The target was a bacterial DUF4410 domain-containing protein.

Target sequence: MLLAGAAGGIRWTPPKSWKAQPERPMRAATYTVPAAPGDAEPGECAVFYFGPGQGGGVDENIRRWIGQFSAVDGKPATRAASVRGMKVTHIDVSGSYAGMGGPMAPARTPKPGYRLLGAIIEGPEGAVFFKLTGPAKTVAAARAEFEAMIESAAKG

Starting minibinder: MDDDLTDEERERRLARAQLRRLPIFLMLREMAESGEDISELREIAAMAVDGLRRSGGRIPGLSLEDAEEAYEVLQEFASREDFEEFVREQ

Predicted structure:
Amino acid sequence: MLLAGAAGGIRWTPPKSWKAQPERPMRAATYTVPAAPGDAEPGECAVFYFGPGQGGGVDENIRRWIGQFSAVDGKPATRAASVRGMKVTHIDVSGSYAGMGGPMAPARTPKPGYRLLGAIIEGPEGAVFFKLTGPAKTVAAARAEFEAMIESAAKG
Amino acid sequence: MDDDLTDEERERRLARAQLRRLPIFLMLREMAESGEDISELREIAAMAVDGLRRSGGRIPGLSLEDAEEAYEVLQEFASREDFEEFVREQ
Repeated sequence: MLLAGAAGGIRWTPPKSWKAQPERPMRAATYTVPAAPGDAEPGECAVFYFGPGQGGGVDENIRRWIGQFSAVDGKPATRAASVRGMKVTHIDVSGSYAGMGGPMAPARTPKPGYRLLGAIIEGPEGAVFFKLTGPAKTVAAARAEFEAMIESAAKG
Repeated sequence: MDDDLTDEERERRLARAQLRRLPIFLMLREMAESGEDISELREIAAMAVDGLRRSGGRIPGLSLEDAEEAYEVLQEFASREDFEEFVREQ
């Protein structure tokens, strides 16, 4: 039996190969994603849920995620989808990843060769935000699993 | 020499000392102590602010004013360790 995640009135099935981290405040879930061969570090998938109507707008979060890259490779891609009647917005951006920086200091030294796959599911109790980040090969290797997790989302 | 703070500066320091007791700062402290990076604390605070502004709603235990203050305070620290030191001070 796979351990399901739950937040915002939806449930999802995380990939078997991803390891759930201990519960954190303001995080519905956090998963460690196995590093692909040749990558020095694993990926991470964070799941956020702040309550009905909370967490910010879809476009605002996409801009915030893109803004976490100090340099973007190519053009970020967004697409709309639907899962069991719930609107899903996907984002795919690659480049040098720095995270949320402050005015006086960036949060992290930028990491070149990073990729972010995001999905925002607008469920019955508000939006649930899925953010997968990691080295590009690791994220590419996990992409099908990430998409399967998003497609597994169901009310309840 | 520099012990002559203006009234405004003194009031600001007292207000910041009170911030450590708010539920949002206690939560951020727990996140930091569990290993969350300062970037992740900033992201959580930013999402909370944006949601509260957008909806006009309330998160239990978190007002828009508290979330905005938490976000502003988080901009002052370069690292999780610096933030942890701030929340431990009396």

All structures and binding outcomes here were computed, not measured.

## Candidate 1: positions 27, 40 and 48

The binder substitutions M to F at position 27, E to D at position 40 and A to L at position 48 were together predicted to improve binding. In helix 3, L48 reached target M26 as well as F50, plausibly filling a hydrophobic patch more fully. D40 kept the salt bridges to target R27 and R108, while F27 in helix 2 held target M26 but lost P25. No single change could be credited. This design became the template, the best so far and the basis for further substitutions.

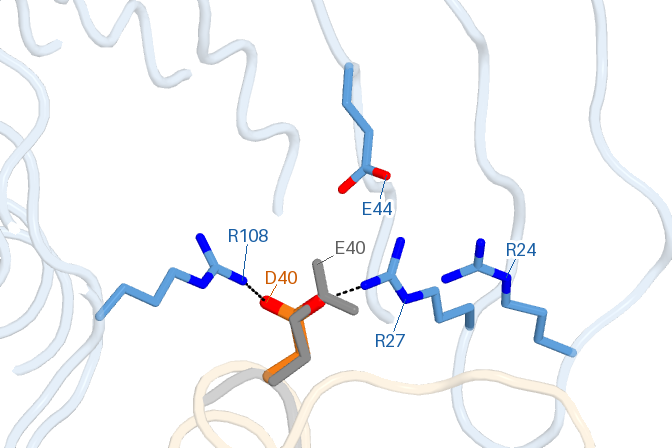
E to D at position 40 near target R24, R27, E44 and R108, with the old side chain gray, the new one orange and target residues blue. Throughout, dashed lines are the polar contacts of just the one model drawn; the text counts only contacts that most of the models share.

## Candidate 2: position 47

With M to F at position 47, the design was predicted to bind far worse. Binder M47, in helix 3, had nestled against target F48, F50, G55 and F129. The variant had no reliable docking arrangement, suggesting that a rigid ring could not fit where flexible methionine did.

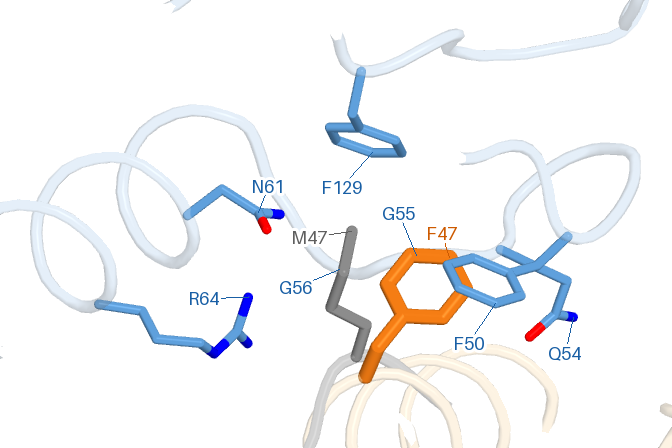
M to F at position 47, overlaid on the template's pose, with target F50, N61, R64 and F129.

## Candidate 3: positions 50, 52 and 58

For D to A at position 50, L to T at position 52 and R to E at position 58, the predicted effect was strongly negative. Alanine gave up binder D50's salt bridge to target R64, a possible cause, although it also removed an acid from beside target E60. T52 retained the backbone hydrogen bond to target Q54, and E58 lost only a glancing contact with that residue.

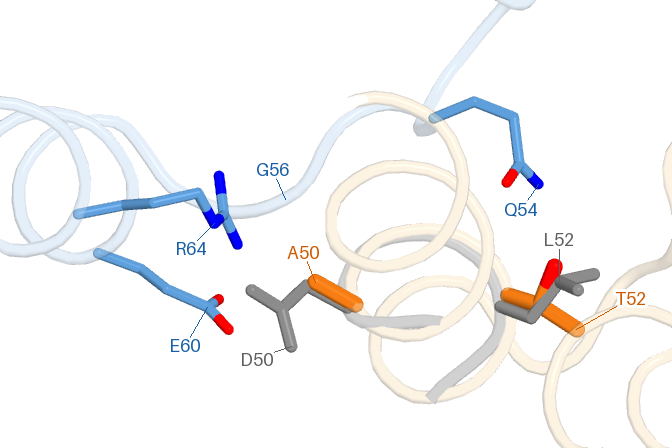
D to A at position 50 and L to T at position 52, with target Q54, E60 and R64.

## Candidate 4: position 36

Changing E to D at position 36 was expected to enhance affinity. This binder loop residue kept its salt bridges to target R24 and R27 but stopped packing against R27, while binder E43 regained a contact with target M100 lost in candidate 1. The shorter acid may have held the same charge pairs with less flexibility to give up. The candidate became the template.

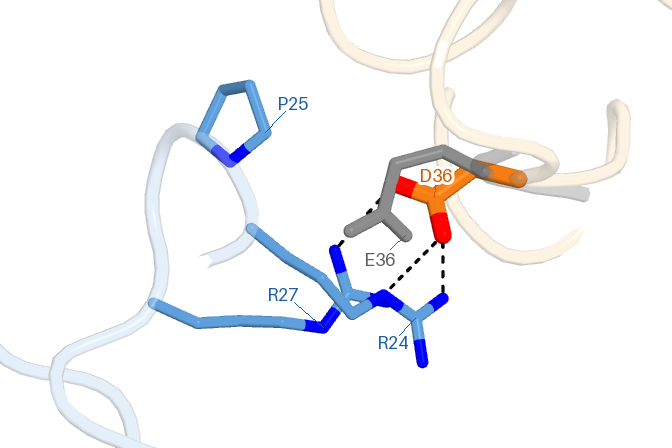
E to D at position 36, with target R24, P25 and R27.

## Candidate 5: positions 30 and 52

Combining E to N at position 30 with L to Y at position 52 was expected to reduce affinity sharply. N30 only grazed target P25, against which E30 had rested. Target Q54 lost its hydrogen bonds to binder residues 52 and 55 and its contact with binder I59. New bonds from binder S55 to target G53 and binder G56 to target Q54 apparently did not compensate.

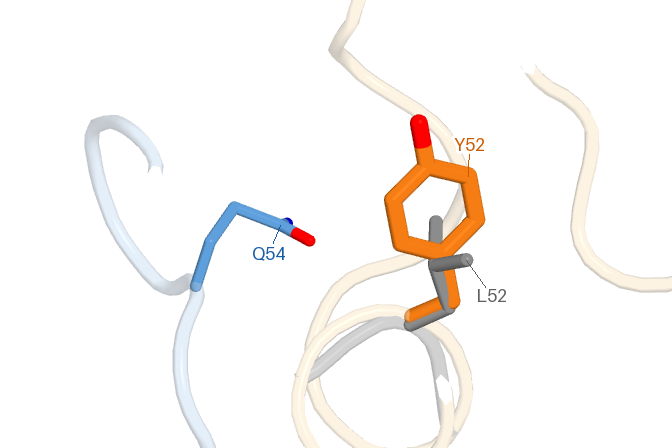
L to Y at position 52, with target Q54.

## Candidate 6: positions 37, 39 and 50

A variant carrying D to G at position 37, S to T at position 39 and D to E at position 50 was predicted to bind much worse. It could not be placed confidently on the target. In the template, binder D37 and D50 had paired with target R108 and R64, and binder S39 had hydrogen-bonded to the backbone of target M100. Lost charge, added branching or a longer acid could each have been responsible.

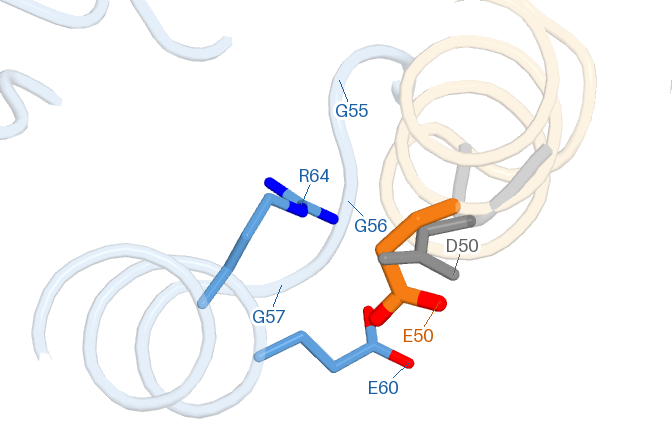
D to E at position 50, overlaid on the template's pose, with target G56, E60 and R64.

## Candidate 7: positions 30, 37 and 47

The predicted effect of E to Q at position 30, D to L at position 37 and M to G at position 47 was heavily negative. No dependable complex emerged. Leucine could not replace binder D37's salt bridge to target R108, and glycine, which also tends to weaken helices, left nothing to fill M47's aromatic pocket. Any role for Q30, at the former contact with target P25, remained unresolved.

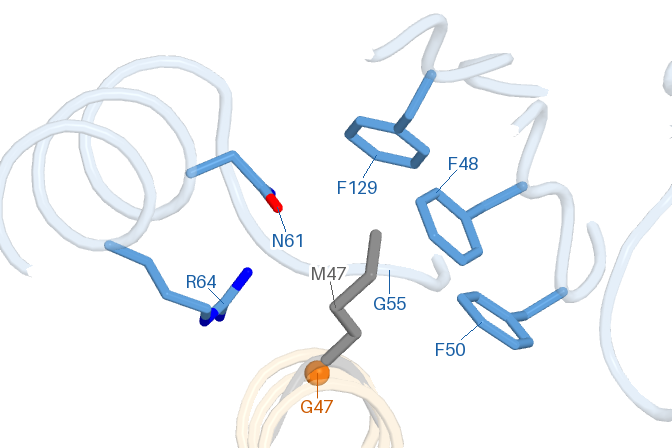
M to G at position 47, overlaid on the template's pose, with target F48, F50 and F129.

## Candidate 8: position 51

Substituting G to L at position 51 was expected to reduce affinity greatly. Binder G51, in helix 3, had lightly brushed the target loop from G53 to G56. With leucine the binding mode became uncertain, probably because this close approach left no room for a bulky side chain.

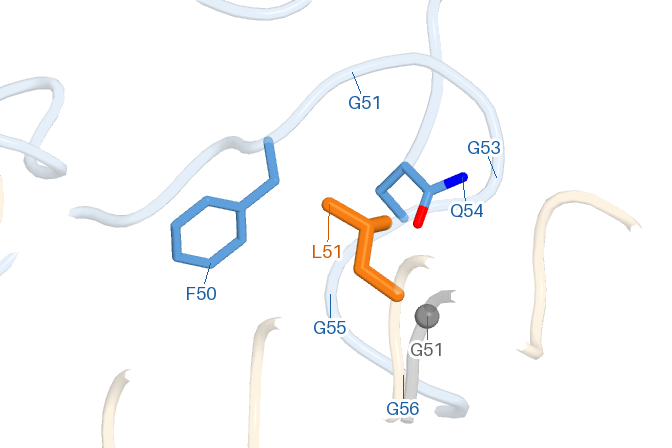
G to L at position 51, overlaid on the template's pose, with target F50 and G53 to G56.

## Candidate 9: positions 42 and 52

Together, R to E at position 42 and L to F at position 52 were predicted to make binding far worse. Binder R42 had lain along target M100 and G101 and hydrogen-bonded to the M100 backbone. Glutamate is shorter and lacks arginine's hydrogen-bond donors, but with no trustworthy pose its effect could not be separated from that of F52, at the site facing target Q54.

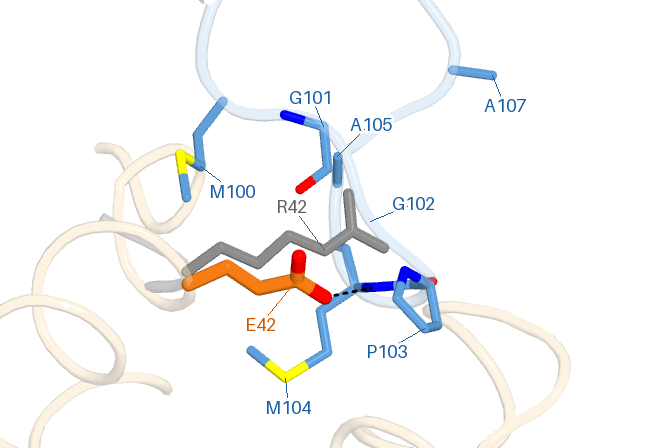
R to E at position 42, with the target loop including M100, G101 and P103.

## Candidate 10: position 38

The substitution I to L at position 38 left predicted binding about the same. Neither side chain at this helix 3 site touched the target consistently, which fitted a neutral swap of similar hydrophobic residues. The template kept I38.

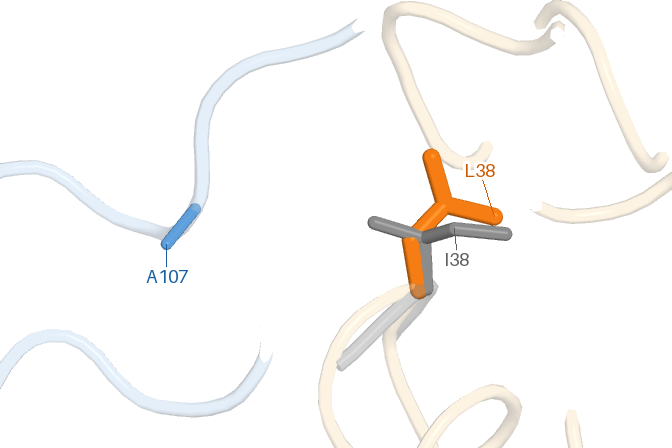
I to L at position 38, with target A107.

## Candidate 11: position 31

With M to Y at position 31, the binder was predicted to bind worse. M31 in helix 2 had rested on target P25 and M26. Y31 instead contacted target R24 and R27, with a backbone hydrogen bond to R24. Binder D40 lost its salt bridge to target R108, and binder S39 its contact there, so the larger ring may have shifted neighbouring residues.

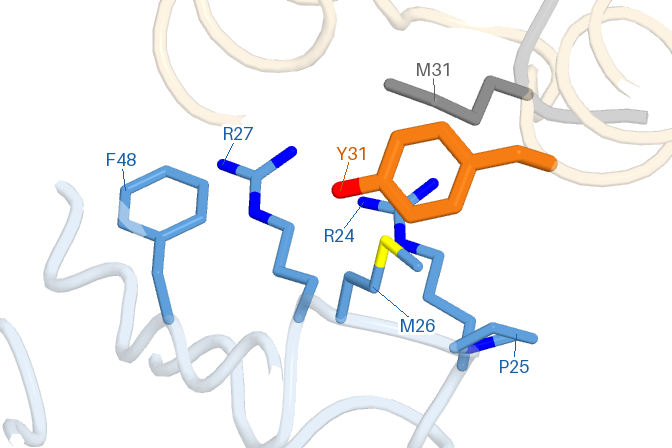
M to Y at position 31, with target R24, P25, M26 and R27.

## Candidate 12: positions 43 and 52

Pairing E to N at position 43 with L to S at position 52 had a large negative predicted effect. The modelled placement was unreliable. Binder E43 had hydrogen-bonded to target W65 and Q68 and formed a salt bridge with K131. Short, neutral asparagine probably could not sustain that network, although S52 may also have contributed.

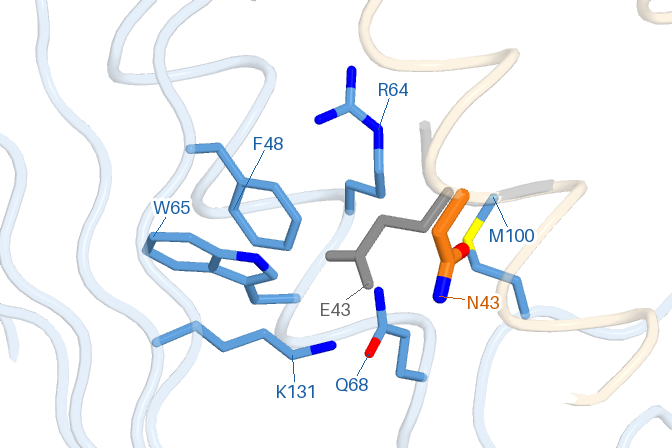
E to N at position 43, overlaid on the template's pose, with target W65, Q68 and K131.

## Candidate 13: positions 47 and 52

A design with M to A at position 47 and L to S at position 52 was predicted to bind far worse. It docked differently, with A47 away from the target's phenylalanines and just skimming target Q54, and S52 making no lasting contact. As with the other replacements of M47, the pocket seemed to need methionine's size and shape.

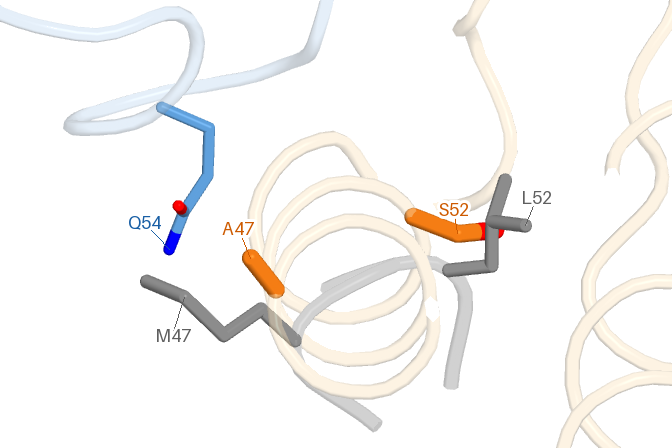
M to A at position 47 and L to S at position 52 near target Q54, with the old binder overlaid on the new pose.

## Candidate 14: position 44

Affinity was expected to fall steeply with I to F at position 44. Binder I44, in helix 3, had sat against target M26, F48 and F50. The variant gave no convincing pose, suggesting that this hydrophobic site was too tight for a ring.

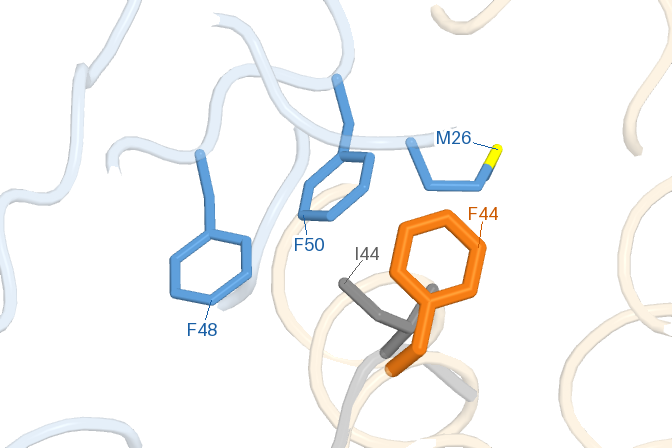
I to F at position 44, overlaid on the template's pose, with target M26, F48 and F50.

## Candidate 15: positions 34 and 69

For S to R at position 34 with E to I at position 69, the predicted effect was positive. S34 in helix 2 had hardly reached target P25, whereas the longer R34 hydrogen-bonded to the backbone of target E23 and lay against R24. Binder position 69 had no consistent target contact before or after, making R34 the likelier contributor, though it was not tested alone. Both substitutions entered the template.

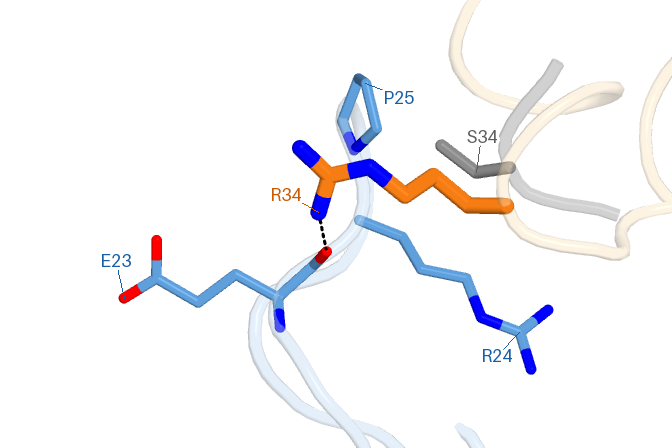
S to R at position 34, with target E23, R24 and P25.

## Candidate 16: positions 52, 55 and 78

The substitutions L to E at position 52, S to T at position 55 and A to F at position 78 were expected to reduce affinity substantially. E52 added a hydrogen bond to target Q54, T55 kept one, and F78 traded target M104 for A105 and P106. Elsewhere, binder S39 and D40 lost their hold on target R108, and binder I38 left target A107, which may have outweighed the gains.

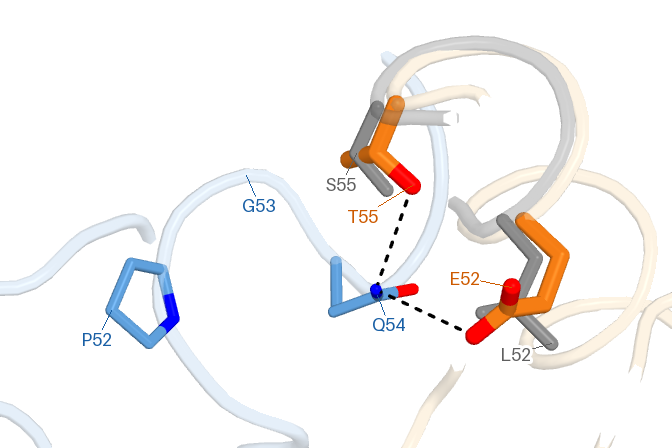
L to E at position 52 and S to T at position 55, with target P52, G53 and Q54.

## The resulting design and the target's preferences

Candidate 15 was the best overall, with a confidently modelled interface and far better predicted binding than the start. It carried F27, R34, D36, D40, L48 and I69.

Final sequence: MDDDLTDEERERRLARAQLRRLPIFLFLREMAERGDDISDLREIAAMLVDGLRRSGGRIPGLSLEDAEIAYEVLQEFASREDFEEFVREQ

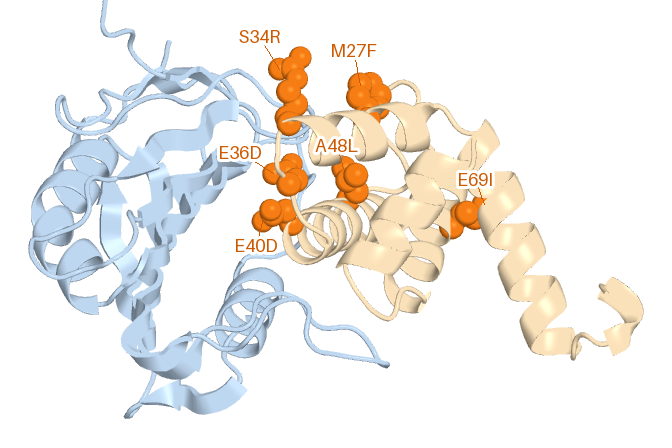
The final complex, with the target pale blue, the binder pale orange and side chains that differ from the start as orange spheres.

The predictions favored a closely fitted hydrophobic centre on binder helix 3: I44, M47 and L48 against the target patch of M26, F48, F50 and F129, with G51 leaving room for the adjacent target loop. Phenylalanine at 44 or 47 and leucine at 51 were each strongly disfavored alone. In binder helix 2, methionine was preferred to tyrosine at 31, while F27 and R34 came with predicted gains.

Around that centre, the favored designs matched target R24, R27 and R108 with short acids at binder positions 36, 37 and 40. They also kept binder E43 for target W65, Q68 and K131, binder D50 for target R64, and binder S39 and R42 for the target M100 backbone. Among these, only position 36 was tested alone. Every candidate that replaced binder L52 was predicted to bind far worse, though always alongside other substitutions. Overall, the predictions favored preserving these charge pairs and hydrogen bonds, extending contacts at the edge, and avoiding added bulk or cavities around binder positions 44, 47 and 51.